# Substitutions in a minibinder against a transcriptional regulator

The binder covered a patch of its target, a transcriptional regulator, where a helical face with an exposed phenylalanine lay beside a strand tyrosine and several arginines.

Target sequence: MPDDLFKALADPTRRTILDELTEQSGQTLFEICARLSMKHRLGISRQAVSQHLAVLEAAGLVETRREGRYKFHDLNTAPLRQITERWPTHDTPEPEERTP

Starting minibinder, 93 residues: SKEAKELFLFALRAAKEVAREYEEKKAAGEDGSNDDEEAQLLEFIKKAASGFAGDESMRELIRLIDEKGAEHPIEVIEAAAKVMQAFKDKHLN

A model of the two together, with the target as the first chain:
Amino acid sequence: MPDDLFKALADPTRRTILDELTEQSGQTLFEICARLSMKHRLGISRQAVSQHLAVLEAAGLVETRREGRYKFHDLNTAPLRQITERWPTHDTPEPEERTP
Amino acid sequence: SKEAKELFLFALRAAKEVAREYEEKKAAGEDGSNDDEEAQLLEFIKKAASGFAGDESMRELIRLIDEKGAEHPIEVIEAAAKVMQAFKDKHLN
């Protein structure tokens, strides 16, 4: 739902998590927590980060996969297309620049 | 390095937190184990210890994780917290 996407993006911590996953996808919970603490100086609990990741996953912005016993969190930007579909941009390139 | 020290201190705090949560759940009559989280934490601890693998206690911790971490994850996490705290007190003041 679009409301899930906007709610997920509204929180600055969740945007920081998305920034980290943009820089390096495929992180475990503890890797994400360490980067938030060390790079962004966020004193946020492991439990709160896990809850943020659940919200991002429900919005489709984070996908999880298992490799053995490890759960990795991957960035998925496909849902962001809903924003430009709802409010199209005006910066579309000129057609003659689209050559085969 | 500064980054290795920060990773180590974060891993030490996480080890203590998970061990404490386990004991709190166990005291409440619950099964306190969380196999996925414990496995992920042990791999994170091993990464942190590897930054100080010149120290014998850190090498021994890495071997302990490899040898017993899968079967006894919470016991190894508790041992890791003790060994890492001693290393911090001795070398990272």
């Amino acid at each position: 739902m679009p409301d899930d996407l906007f709610k997920a993006l509204a929180d600055p911590t969740r945007r920081t998590i998305l920034d980290e996953l943009t820089e390096q996808s495929g992180q475990t919970l503890f890797e994400i927590c360490a980067r938030l603490s060390m790079k962004h100086r966020l004193g946020i609990s492991r439990q709160a980060v896990s809850q943020h990741l659940a919200v991002l996953e429900a919005a489709g912005l984070v996908e999880t996969r298992r490799e053995g016993r490890y759960k990795f969190h991957d960035l998925n930007t496909a849902p962001l297309r809903q924003i430009t579909e709802r409010w199209p941009t005006h910066d579309t390139p000129e057609p003659e620049e689209r050559t085969p | 390095s500064k980054e290795a020290k920060e990773l180590f201190l974060f891993a030490l705090r996480a080890a203590k937190e998970v061990a404490r949560e386990y004991e709190e759940k166990k005291a409440a009559g619950e099964d306190g184990s969380n196999d996925d989280e414990e496995a992920q934490l042990l791999e994170f601890i091993k990464k942190a210890a590897s930054g100080f693998a010149g120290d014998e206690s850190m090498r021994e911790l890495i071997r302990l994780i490899d040898e017993k971490g899968a079967e006894h994850p919470i016991e190894v996490i508790e041992a890791a917290a003790k060994v890492m705290q001693a290393f911090k007190d001795k070398h990272l003041n």

All structures and binding outcomes here were predicted by computer, not measured.

Initially, binder residues A14, E37, Q40, L41 and F44 surrounded target F30, while binder E17, E21 and E37 formed salt bridges with target R46. Each round made substitutions in the baseline, meaning the best binder design up to that point.

## Round 1: E37→K and E43→M

Relative to the baseline, E37→K with E43→M weakened the predicted interaction. In binder helix 2, E37 had touched target F30 and paired with target R46, while E43 had hydrogen-bonded to target Y70. The variant could not be placed reliably. Lysine may have repelled the arginine, but neither substitution was tested alone.

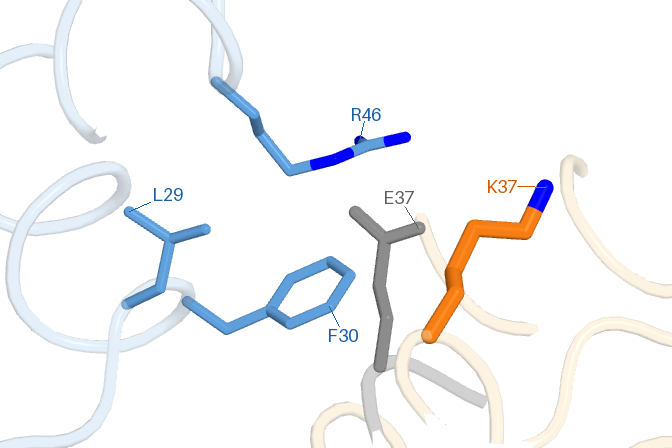
E37→K near target L29, F30 and R46, with the old side chain gray, the new one orange and target residues blue. Here and below, any dashes link polar atoms that lie close in one sampled model; some don't hold up in repeat predictions, and the text doesn't count them.

## Round 2: V18→D

With V18→D, the binder was expected to bind less tightly. V18, in helix 1, had only grazed target F30 and R46, and the variant gave no trustworthy binding geometry. Aspartate is a poor helix former and costly to shield from water, which may have outweighed any attraction to the arginine.

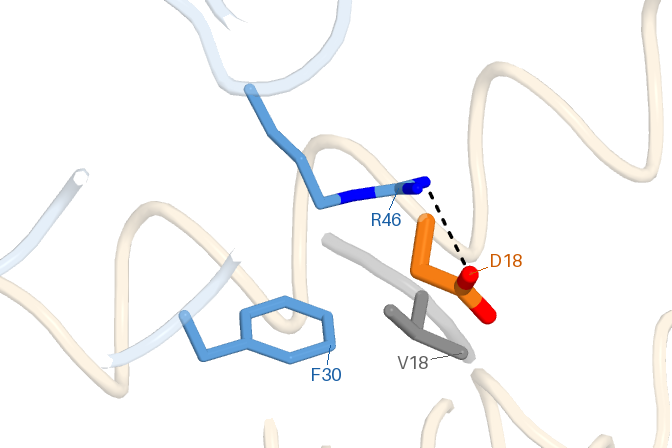
V18→D beside target F30 and R46.

## Round 3: V18→Q

For V18→Q, the prediction was that binding worsened. Again, no dependable pose emerged to compare with valine's glancing contacts. Since neutral, helix-friendly glutamine also lost ground, this position probably suited a compact hydrophobic side chain.

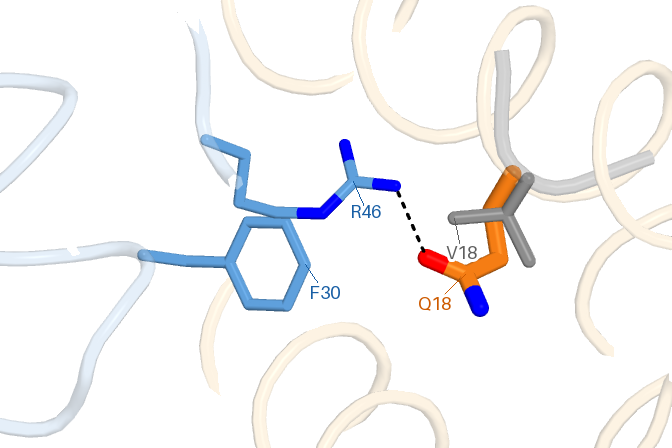
V18→Q beside target F30 and R46.

## Round 4: E21→R

Versus the baseline, the E21→R variant was predicted to be the weaker binder. E21 had reached from helix 1 to form a salt bridge with target R46. The new contacts were uncertain, but putting a positive charge opposite another plausibly turned attraction into repulsion. The starting design remained the baseline.

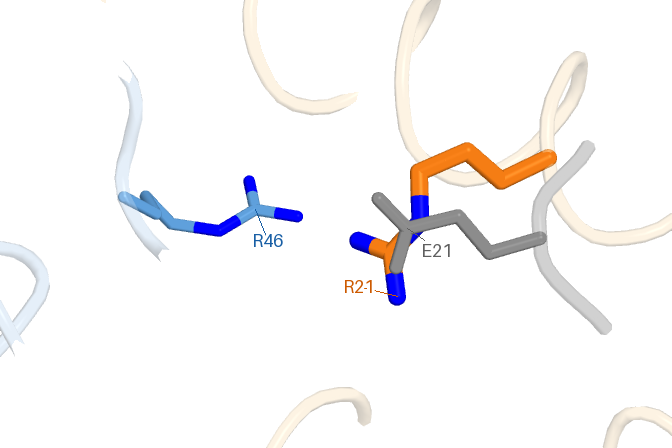
E21→R beside target R46.

## Round 5: Q40→E and M58→I

In the variant with Q40→E and M58→I, modelled binding was far stronger than in the baseline. Q40, in helix 2, had rested against target F30 and Y70. Glutamate kept both contacts, added target T28 and hydrogen-bonded to the backbone of target K71. A carboxylate is a good acceptor for a backbone NH, which could explain the gain.

Binder position 58, in helix 3, made no lasting target contact before or after, though this round alone could not divide the credit. Both substitutions were carried forward.

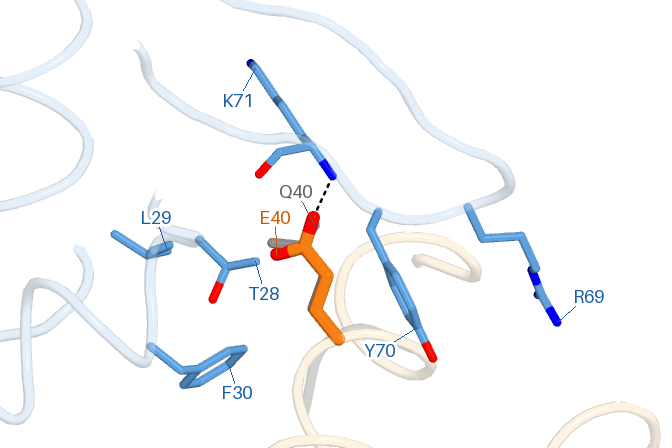
Q40→E among target T28, F30, Y70 and K71.

## Round 6: E40→Q

Relative to the new baseline, E40→Q made the computed interaction weaker. The target T28 contact and K71 backbone bond disappeared, as did binder D35's backbone hydrogen bond with target R69, although binder K47 gained a salt bridge to target E31. Because binder I58 stayed, this reversal isolated position 40 and showed that glutamate itself contributed.

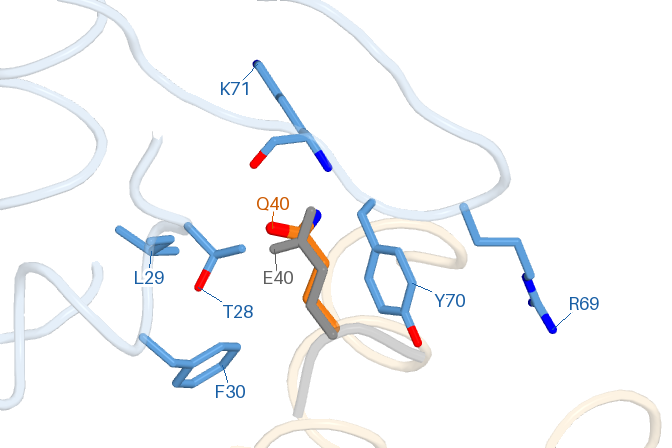
E40→Q among target T28, F30, Y70 and K71.

## Round 7: F44→R

With F44→R, the binder was expected to bind far less tightly. F44, in helix 2, had lain against target F30 and A34. Arginine kept the former, lost the latter and formed a salt bridge with target E31. Other contacts shifted too: target F30, for example, gained binder F10 but lost binder E37. The new charge pair apparently could not replace an aromatic ring covering a nonpolar patch.

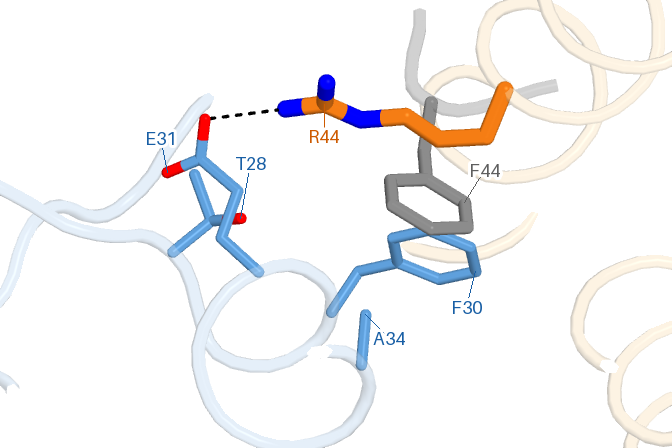
F44→R near target F30, E31 and A34.

## Round 8: R13→T and F44→N

For R13→T with F44→N, predicted binding worsened greatly. R13, in helix 1, had only brushed target S37, whereas F44 had covered target F30 and A34. The variant had no reliable placement. Losing the ring was the likelier cause given round 7, but threonine may have contributed.

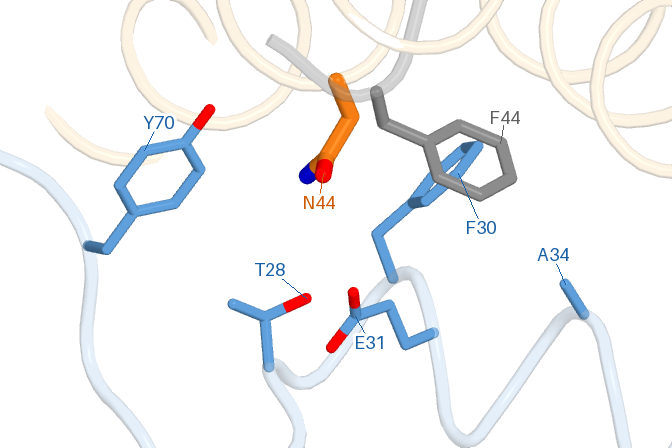
F44→N near target F30, E31, A34 and Y70.

## Round 9: A81→V

Versus the baseline, the A81→V variant was predicted to be the stronger binder. Neither residue at this helix 4 position made sustained contact with the target, though binder K47 regained its salt bridge to target E31. The larger side chain may have adjusted the binder's own packing, but the contacts gave no direct explanation. V81 joined the baseline.

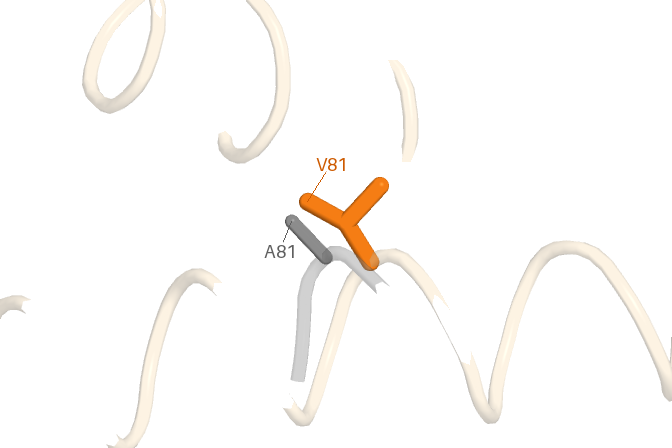
A81→V, with no target residue close enough to be drawn.

## Round 10: E40→D

In the E40→D variant, computed binding was weaker than in the baseline. Aspartate touched target T28 and F30 but lacked glutamate's contact with target Y70 and its bond to the target K71 backbone. Binder E17 also lost its salt bridge to target R46. With the charge unchanged and the side chain one methylene shorter, reach seemed to matter.

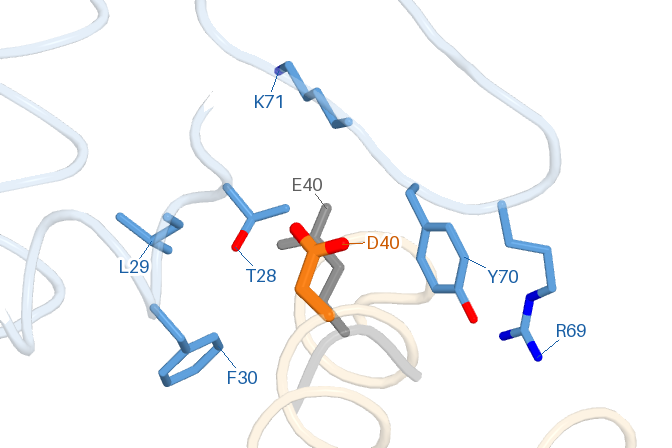
E40→D among target T28, F30, Y70 and K71.

## Round 11: A14→Q and D35→L

Relative to the baseline, A14→Q with D35→L strengthened the predicted interaction. In helix 1, glutamine leaned on target F30 as alanine had. In helix 2, D35 had by now only skimmed target R69, and leucine found no steady partner. Binder K2 also came close to target R41, a like-charge approach unlikely to help. These contacts did not explain the gain or single out either substitution, and both were kept.

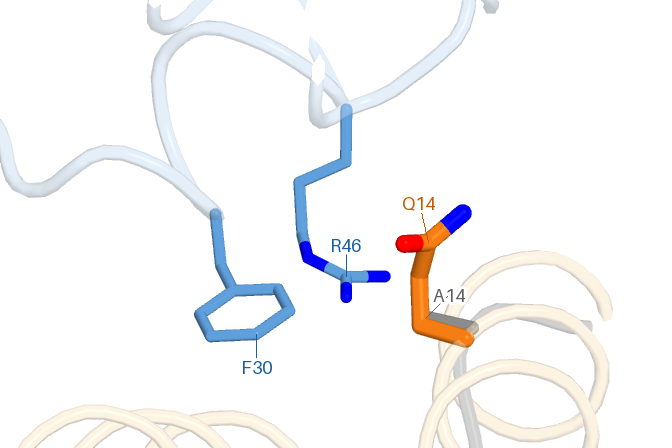
A14→Q beside target F30 and R46.

## Round 12: F10→Y

With F10→Y, the binder was expected to bind less tightly. Tyrosine preserved this helix 1 position's packing against target C33, A34 and S37 and added a hydrogen bond to the target C33 backbone. Binder Q14 gained a hydrogen bond to target R46, while binder A70 lost its backbone bond with target R69. Stripping water from the hydroxyl may have cost more than the new bonds repaid.

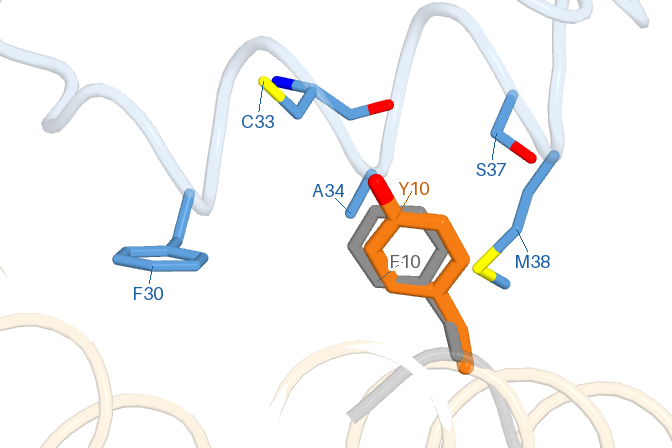
F10→Y against target C33, A34 and S37.

## Round 13: E21→L and E40→G

For E21→L with E40→G, modelled binding worsened sharply. E21 had paired with target R46 and hydrogen-bonded to target Q47, but leucine scarcely reached the arginine. Glycine gave up the target T28 contact and K71 backbone bond, keeping only faint contact with target F30 and Y70. Removing polar anchors from both helices probably explained the drop, and glycine may also have loosened helix 2.

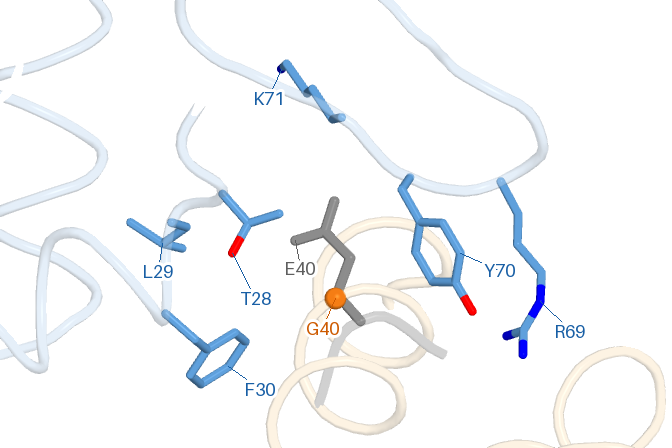
E40→G among target T28, F30, Y70 and K71.

## Round 14: E6→Q and E40→S

Versus the baseline, the variant with E6→Q and E40→S was predicted to be much the weaker binder. In helix 1, Q6 still met target M38 but lost glutamate's salt bridge to target R41. Serine retained only the target F30 contact, apparently too short to reach the target K71 backbone. Binder L7 also left target M38. Each substitution's share remained unresolved.

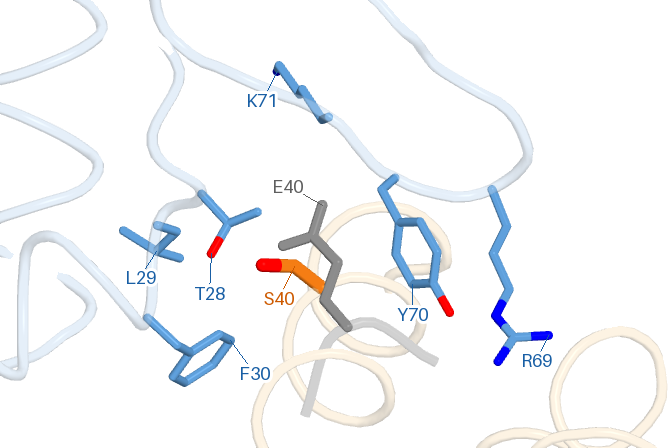
E40→S among target T28, F30, Y70 and K71.

## Round 15: Q14→I and E37→Q

In the variant with Q14→I and E37→Q, the computed association was weaker than in the baseline. Both positions still touched target F30, but neutral Q37 lost the salt bridge to target R46. That suggested a need for negative charge here, in line with round 1, although both rounds included a second substitution.

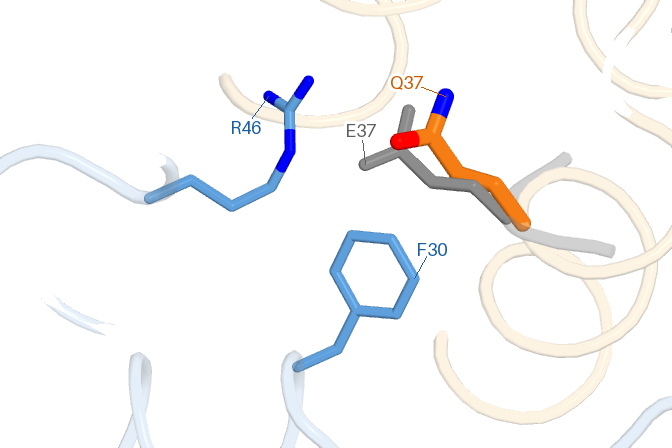
E37→Q beside target F30 and R46.

## Round 16: E78→K

Relative to the baseline, E78→K left the predicted interaction about as strong. Neither side chain at this helix 4 position engaged the target consistently, which probably made the charge reversal tolerable. Binder K2 moved away from target R41, and binder A70 lost its backbone bond with target R69. The substitution was not kept.

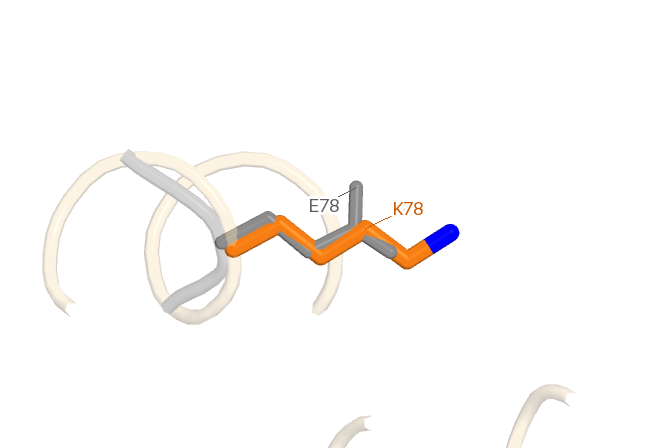
E78→K, with no target residue near enough to be shown.

## The resulting design

The best design came from round 11 and carried A14→Q, D35→L, Q40→E, M58→I and A81→V. It was predicted to bind far better than the starting design, with a confidently modelled interface.

Final sequence: SKEAKELFLFALRQAKEVAREYEEKKAAGEDGSNLDEEAELLEFIKKAASGFAGDESIRELIRLIDEKGAEHPIEVIEAAVKVMQAFKDKHLN

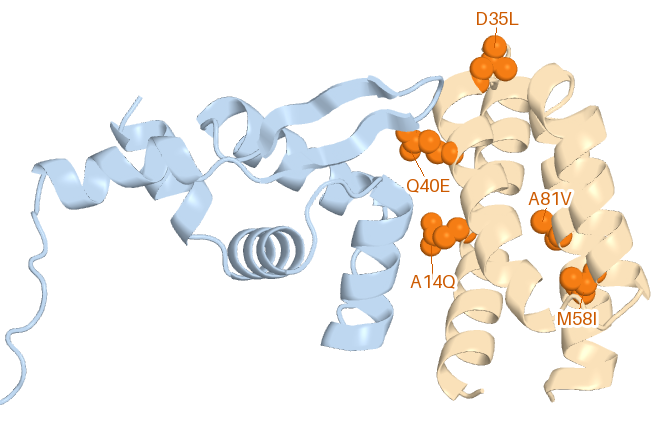
The whole final complex, with the target pale blue, the binder pale orange and side chains that differ from the start as orange spheres.

## What this target wanted from a binder

The predictions favored a nonpolar centre edged with acids. Phenylalanine suited binder position 44, over target F30 and A34, and binder position 10, against target C33, A34 and S37. Binder Q14 and L41 added packing around target F30, with compact V18 at the margin.

The best-supported polar choice was glutamate at binder position 40, apparently combining the charge and length to engage the target K71 backbone. The favored design also kept binder E17, E21 and E37 around target R46, and paired binder E6, D36 and K47 with target R41, R66 and E31, respectively. Of those salt-bridging positions, only 21 was tested alone. Away from the interface, valine was preferred to alanine at binder position 81.

The predictions argued against shortening or neutralizing binder E40, removing acids facing target R46, and putting more polar side chains at binder positions 10, 18 or 44. At positions 10 and 44, even a new hydrogen bond or salt bridge did not make up for replacing phenylalanine.